# Nanobody substitutions at an interface with bacterial 8-oxo-dGTP diphosphatase

The target was bacterial 8-oxo-dGTP diphosphatase.

Target sequence: MCADRTTIVVAALLCEQARLLICQRAPTGEFPNKWEFPGGKLEPGEDPQAALRRELFEELAILAEIGEEVWRTEHQYPGYPPVRLLFFAVRSYSGTVENRVFQQVRWTALPDLVSYDFLEADRPLVESLASGEMLLSECEKPQS

Starting nanobody, numbered sequentially rather than by an antibody scheme: EVQLVESGGGLVQAGGSLRLSCVASGIILEKSMLAWYRQPPGNERDWVATILKDLTLYADSVKGRFTVSRDNAKNTLYLQMNSLEPEDTATYYCWDVDREIWGQGTLVTVSS

This is the structural model for those sequences.
């Protein structure tokens, strides 16, 4: 009968000096040119934080210390299975961010996030971050 | 149950080479995110390299000199260290990232 399987996706809110890393999808394929946060689908049996460490390693060449889940939402794009998106703060990381898969990546000040054409599922989080309704302690660390 | 055992450390002259091994039991290394760390005398542990499947990442201080690899049949992780420098002197540890399990370490001493 109906087997409505929700896909679990994890994503990172990686912040430095009051700037959040955002990523642009390739100009071809699914959701071309849309902006998103780095992350991906869980593999079978994988816990969410382990999945996010793996995705950041694969996509950005960093070994990340994953913090708390700070946002979650459910969404269904037309023609796709439902997704549950789990967003985690990143406490720290080793390595230097290297774009391995995206069209581009940008360190973006929070108020400027609303200038980007984000995936629909990400927009409520983007608006909350840009307005200051949601605060990330990792973004509030003083610059050295 | 899960155990990581490093070996291959020793004394080597600057410019020399050494290969470290980390033998794992209780896990399948091919699917694990594994890292090498090192602790210089009197200092904190520093990240050296990470491997997941066929992807590798290195600290800037070791790029081009160190190579991490895996032998899945032996369930063993390797760290090949070339062009060794005195600042590479440290106890080297194997670490399973997601399980947070450390090995006991193997000492590498690089003399000038």
């Amino acid at each position: 009968m109906c087997a409505d399987r929700t896909t679990i996706v994890v994503a990172a809110l990686l912040c430095e000096q009051a700037r959040l890393l955002i990523c642009q999808r390739a100009p071809t394929g699914e959701f071309p040119n849309k902006w998103e946060f780095p992350g991906g689908k869980l593999e079978p049996g994988e816990d969410p934080q382990a999945a996010l460490r793996r995705e950041l390693f694969e996509e950005l060449a960093i070994l990340a210390e994953i913090g708390e889940e700070v946002w979650r939402t459910e969404h269904q794009y037309p023609g796709y299975p439902p997704v549950r998106l789990l967003f985690f703060a990143v406490r720290s990381y080793s390595g230097t961010v290297e774009n391995r898969v995206f069209q581009q990546v940008r360190w973006t000040a929070l108020p400027d996030l609303v200038s980007y054409d984000f995936l629909e599922a990400d927009r409520p989080l983007v608006e909350s971050l840009a307005s200051g309704e949601m605060l990330l302690s990792e973004c509030e660390k003083p610059q050295s | 149950e899960v155990q990581l055992v490093e070996s291959g450390g020793g004394l080597v002259q600057a410019g020399g080479s050494l290969r470290l091994s980390c033998v794992a039991s209780g896990i399948i290394l091919e699917k694990s995110m594994l890292a090498w760390y090192r602790q210089p005398p009197g200092n904190e542990r520093d990240w050296v390299a990470t491997i997941l499947k066929d992807l590798t990442l290195y600290a800037d201080s070791v790029k081009g000199r160190f190579t991490v690899s895996r032998d899945n049949a032996k369930n063993t992780l390797y760290l090949q260290m070339n062009s060794l420098e005195p600042e590479d002197t440290a106890t080297y540890y194997c670490w399973d990232v997601d399980r947070e399990i450390w090995g006991q370490g193997t000492l590498v001493t690089v003399s000038s």

All structures and binding effects reported here were computed, and none were measured.

## CDR1 and CDR2 on the target helix, and the CDR3 salt bridge

The first candidate changed the binder's methionine 33 to glutamine and leucine 52 to lysine. Both original residues lay against target Phe57, and Leu52 also touched target Arg54. Relative to the starting design, the initial reference, the pair was predicted to be strongly deleterious. No reliable binding mode emerged, possibly because polar side chains made poor partners for the aromatic ring.

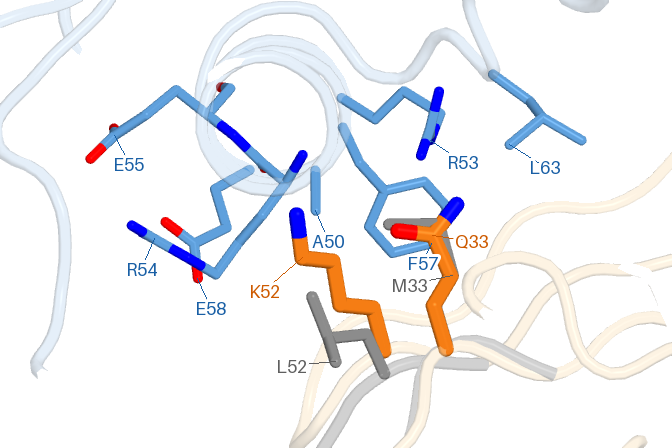
Methionine 33 to glutamine and leucine 52 to lysine, overlaid on the reference pose near target Arg54 and Phe57, with old side chains gray, new ones orange and target residues blue. Dashes in these pictures mark polar contacts in a single prediction; only those that persist from model to model count as bonds in the text.

Next, binder leucine 55 went to isoleucine and aspartate 98 to glutamate. Leu55 had touched target Phe57 and Glu58, while Asp98, in CDR3, rested on target Ala50 and formed a salt bridge with target Arg53. This candidate was inferior by the score. Ile55 additionally reached target Ala61 and Arg100, but Glu98 paired with target Arg54 instead and approached target Glu46. Charge repulsion and altered CDR2 contacts may have outweighed a new salt bridge between binder Asp54 and target Arg100.

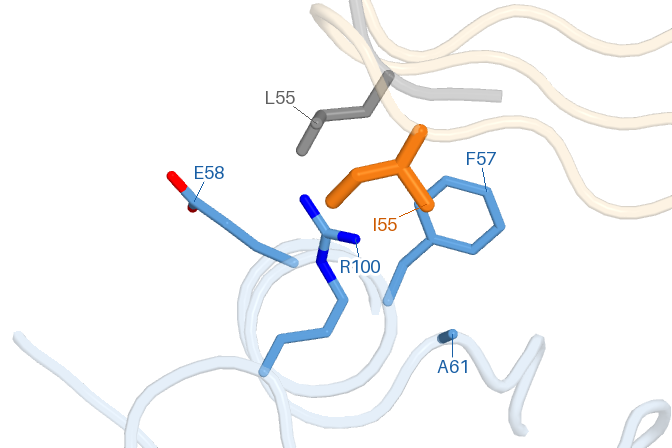
Leucine 55 to isoleucine, with target Phe57, Glu58, Ala61 and Arg100.

The same binder positions, contacting target Phe57, Glu58, Ala50 and Arg53, were then changed from leucine 55 to phenylalanine and aspartate 98 to threonine. The complex was predicted to be greatly destabilized, and its geometry was uncertain. Threonine could not form the salt bridge, although the bulkier phenylalanine may also have contributed.

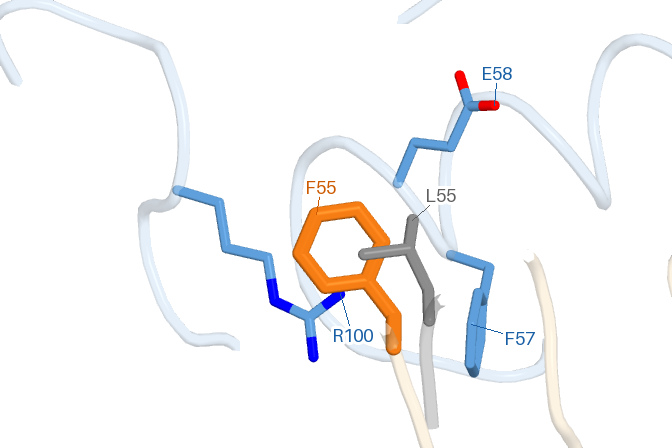
Leucine 55 to phenylalanine, with target Phe57, Glu58 and Arg100.

Methionine 33 to lysine and leucine 52 to serine again replaced binder residues covering target Phe57. Binding was predicted to be severely impaired. The nanobody could not be placed reliably, consistent with a need for nonpolar cover at one or both positions.

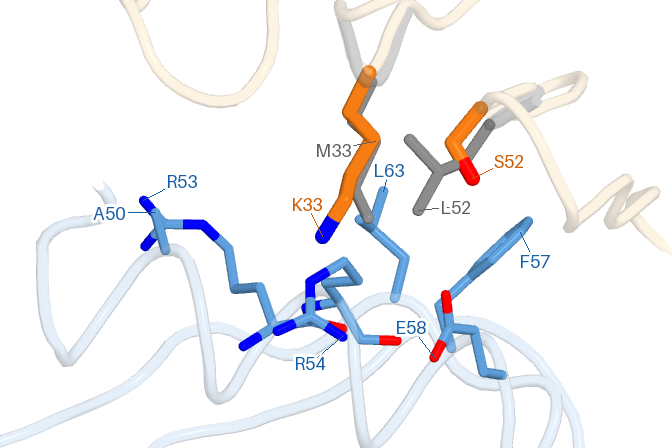
Methionine 33 to lysine and leucine 52 to serine, overlaid on the reference pose near target Arg53, Arg54 and Phe57.

## The acidic edge and the Leu63 strand

One candidate combined binder lysine 53 to arginine with valine 97 to proline. Lys53 had only grazed target Glu43 and Glu58, and Val97 lay on target Leu63. The combination was predicted to be beneficial and became the reference. Binder Arg53 formed salt bridges with both glutamates, despite the nearby positive charge of target Arg54. Pro97 leaned on target Arg53, and binder framework Tyr37 met target Leu63. Arginine's broad guanidinium group and proline's rigidity could each have helped, but their effects were not separated.

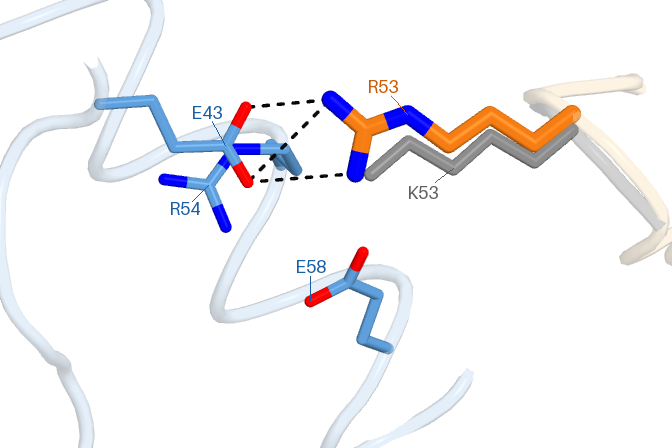
Lysine 53 to arginine, with target Glu43, Arg54 and Glu58.

Binder leucine 55 to lysine altered a neighbor of target Phe57 and Glu58. It was predicted to improve binding and was carried forward. Lys55 kept only the Phe57 contact and formed no salt bridge, so the contacts did not explain the gain. A diffuse attraction to the acidic edge was one possibility.

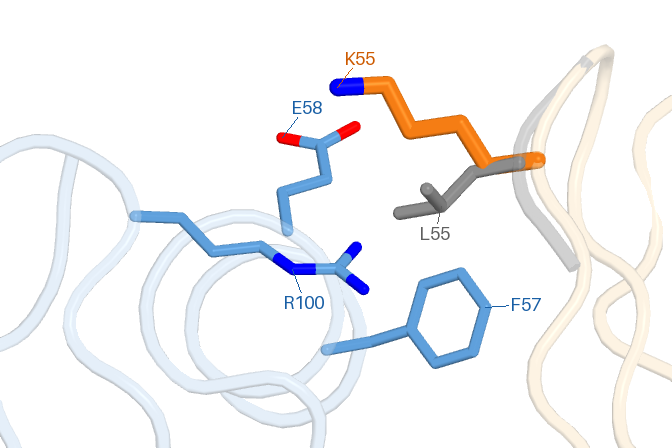
Leucine 55 to lysine, with target Phe57, Glu58 and Arg100.

## Around Phe57 and along CDR1

Binder methionine 33 to tyrosine was paired with threonine 50 to tyrosine. Both original residues touched target Phe57, and Met33 now also touched target Arg53. The candidate was far inferior by the score and lacked a credible docked arrangement. The added rings may have overcrowded the space around Phe57.

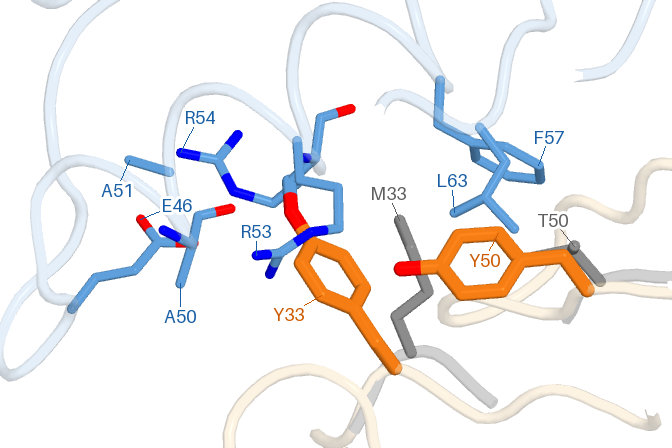
Methionine 33 to tyrosine and threonine 50 to tyrosine, with target Arg53, Arg54, Phe57 and Leu63.

Leucine 29 to valine shortened a binder CDR1 residue that made no persistent target contact. The substitution was predicted to be neutral and was not retained. Val29 likewise stayed clear of the target, which probably explained the lack of effect.

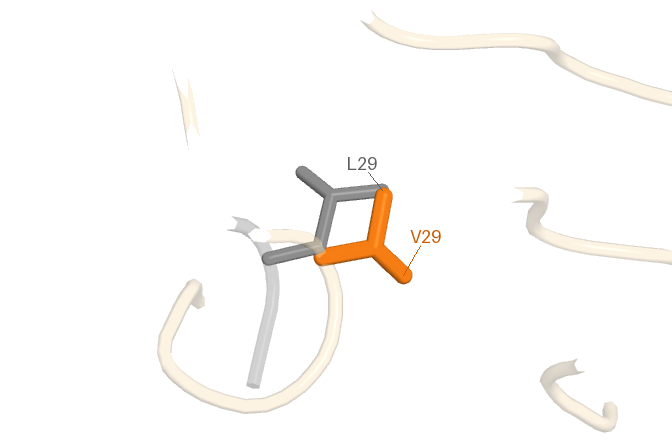
Leucine 29 to valine, with no target residue near enough to be drawn.

Binder leucine 52 to aspartate placed a charge where the leucine had lain against target Arg54 and Phe57. A large impairment of binding was predicted. Asp52 still touched Phe57 but sat near the like-charged target Glu58. Binder Arg53 lost its salt bridge to that glutamate, and binder Lys55 left Phe57. Repulsion and reduced nonpolar cover probably outweighed a new hydrogen bond from binder Tyr37 to target Ser94.

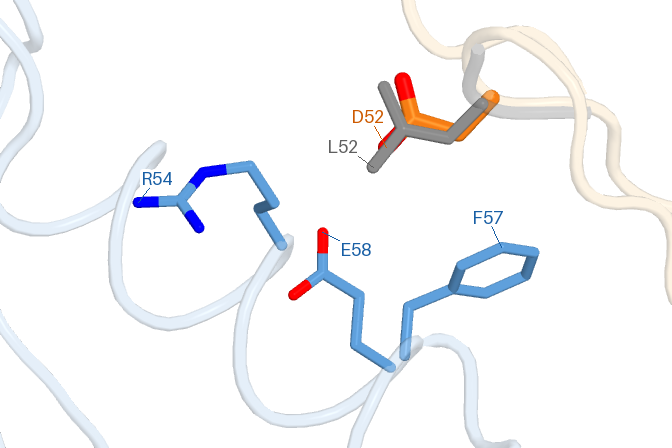
Leucine 52 to aspartate, with target Arg54, Phe57 and Glu58.

## The Arg53–Leu63 surface of the target

The binder's alanine 35 to tyrosine and aspartate 98 to alanine were tested together. Ala35 had only brushed target Leu63, whereas Asp98 engaged target Ala50 and Arg53. This pair was predicted to destabilize the complex markedly, leaving no well-defined pose. Crowding by the tyrosine, removal of the salt bridge, or both could have been responsible.

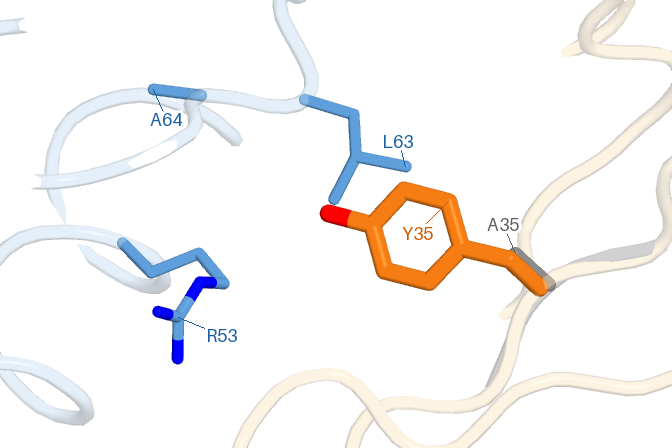
Alanine 35 to tyrosine, overlaid on the reference pose near target Arg53, Leu63 and Ala64.

Another candidate carried binder leucine 52 to glycine and proline 97 to aspartate. Leu52 had covered target Arg54 and Phe57, and Pro97 by then touched target Arg53 and Leu63. The predicted effect was highly deleterious, and the binding mode was unresolved. Glycine presumably left a gap, while aspartate would have brought a charge toward a hydrophobic residue.

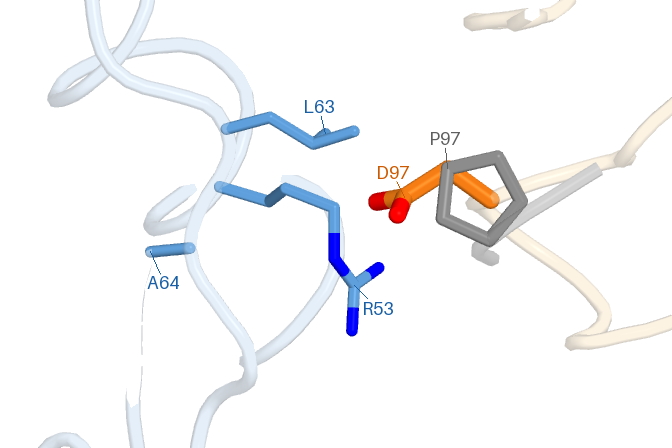
Proline 97 to aspartate, overlaid on the reference pose near target Arg53, Leu63 and Ala64.

Binder arginine 53 to phenylalanine and aspartate 98 to histidine replaced the salt-bridge partners of target Glu43 and Glu58 and of target Arg53, respectively. By the score, the result was greatly inferior. No dependable complex was obtained, plausibly because charge pairing was removed from both CDR2 and CDR3.

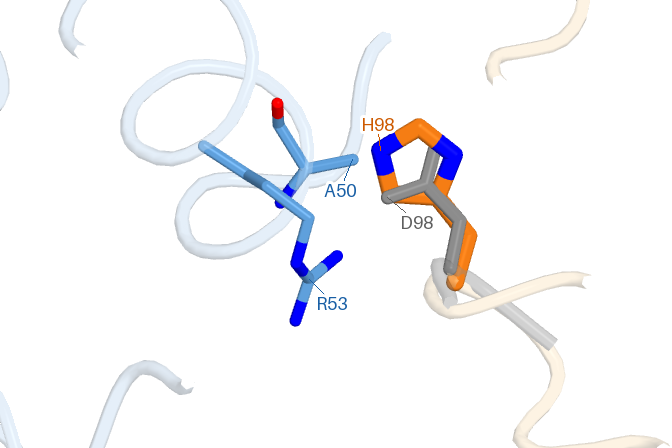
Aspartate 98 to histidine, overlaid on the reference pose near target Ala50 and Arg53.

## CDR2 contacts with Phe57

Leucine 52 to glutamine put an uncharged polar side chain at the binder's contact with target Arg54 and Phe57. It was predicted to impair binding severely. Gln52 preserved both contacts, although binder Tyr37 parted from target Leu63. Together with the aspartate result, this suggested that the site needed hydrophobic character, since partly burying an amide costs hydration.

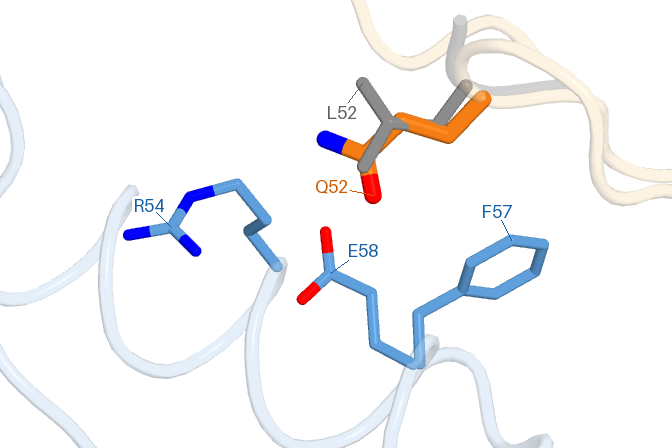
Leucine 52 to glutamine, with target Arg54, Phe57 and Glu58.

Binder threonine 50 to serine removed a methyl group from a residue touching target Phe57. The prediction was essentially neutral, and the reference was unchanged. Ser50 still met the ring, while binder Met33 gained target Leu63 and binder Lys55 lost Phe57. The methyl group therefore appeared dispensable.

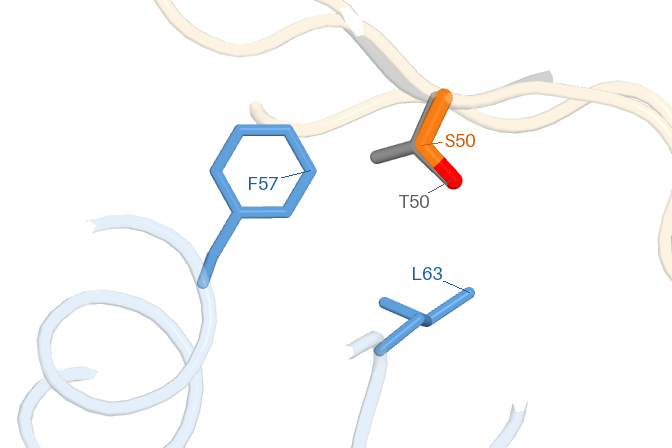
Threonine 50 to serine, with target Phe57 and Leu63.

Binder leucine 57 to alanine trimmed a side chain resting on target Phe57 and Ala61. This substitution was predicted to stabilize the complex and entered the reference. Ala57 retained both contacts, binder Lys55 settled against target Glu58, and binder Thr56 gained a backbone hydrogen bond with target Arg100. The smaller residue may have let CDR2 sit closer to the target.

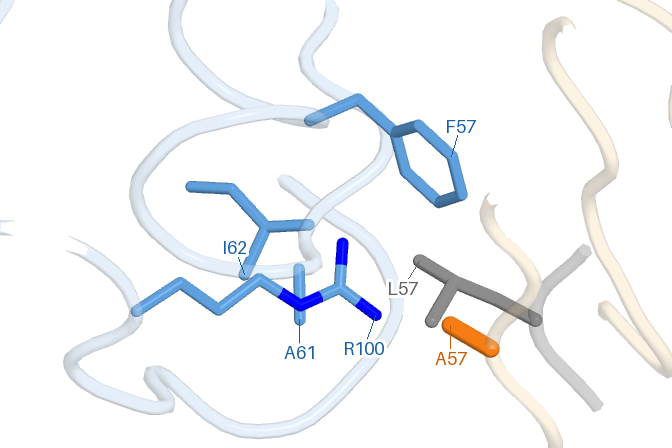
Leucine 57 to alanine, with target Phe57, Ala61, Ile62 and Arg100.

## CDR3 and CDR1 beside target Arg53

Aspartate 98 to tyrosine changed only the binder residue that lay on target Ala50 and paired with target Arg53. It was predicted to be strongly deleterious. Tyr98 kept the Ala50 contact but lost the salt bridge. Every replacement at this position had appeared in an inferior candidate, suggesting that both the charge and the short reach of aspartate mattered.

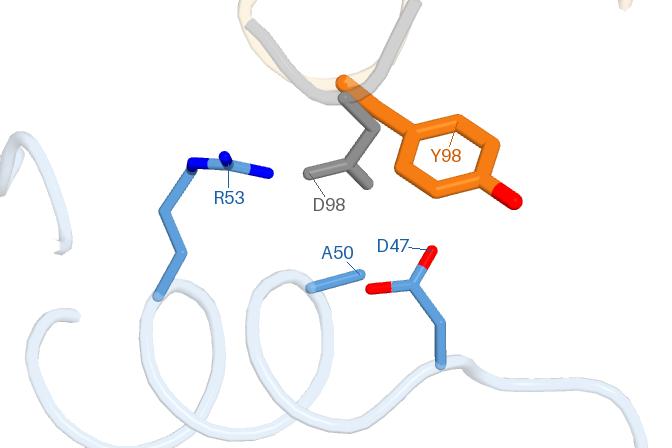
Aspartate 98 to tyrosine, with target Asp47, Ala50 and Arg53.

Binder methionine 33 to alanine shortened the residue spanning target Arg53 and Phe57. Binding was predicted to be impaired. Ala33 reached neither residue and only skimmed target Leu63, with which binder Pro97 lost contact. Methionine's long, flexible, nonpolar chain probably filled a space that alanine could not.

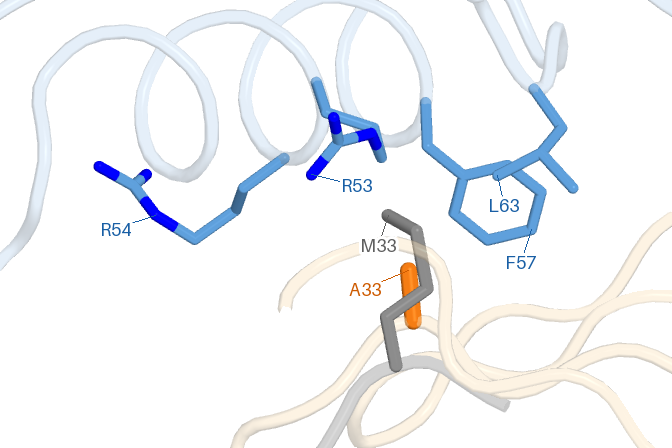
Methionine 33 to alanine, with target Arg53, Arg54, Phe57 and Leu63.

## The resulting interface

The best design carried lysine 53 to arginine, leucine 55 to lysine, leucine 57 to alanine and valine 97 to proline. It was far superior to the starting design by the score, and its interface was predicted with confidence.

Final sequence: EVQLVESGGGLVQAGGSLRLSCVASGIILEKSMLAWYRQPPGNERDWVATILRDKTAYADSVKGRFTVSRDNAKNTLYLQMNSLEPEDTATYYCWDPDREIWGQGTLVTVSS

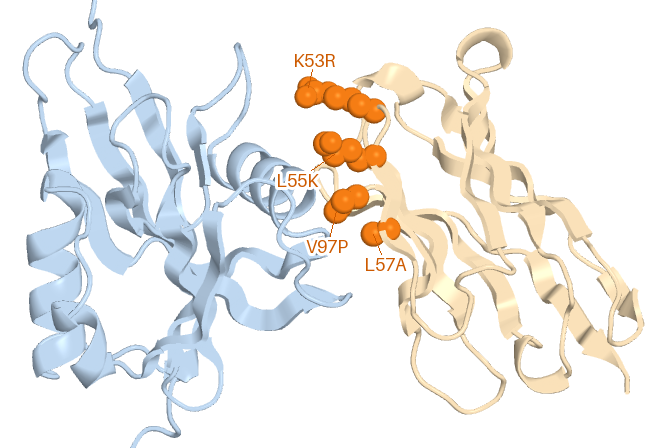
The final complex, with the target pale blue, the binder pale orange and the side chains that differ from the start as orange spheres.

The predictions favored nonpolar cover around target Phe57, supplied by binder Met33 and Leu52, with small side chains alongside: threonine or serine at binder position 50 and alanine at 57. Binder Tyr37 and Pro97 covered target Leu63, and framework Trp47, never varied, lay on target Ser94 and Gly95.

Around this center, the predictions favored complementary charges: binder Asp98 for target Arg53, binder Arg53 for target Glu43 and Glu58, and binder Lys55 near Glu58. The evidence for arginine 53 and proline 97 applied to them only as a pair.

The predictions argued against polar or charged residues at binder position 52, truncation of Met33 and replacement of Asp98. Tyrosines at binder positions 33, 35 and 50 were also disfavored, though they were tested only in combination with other substitutions.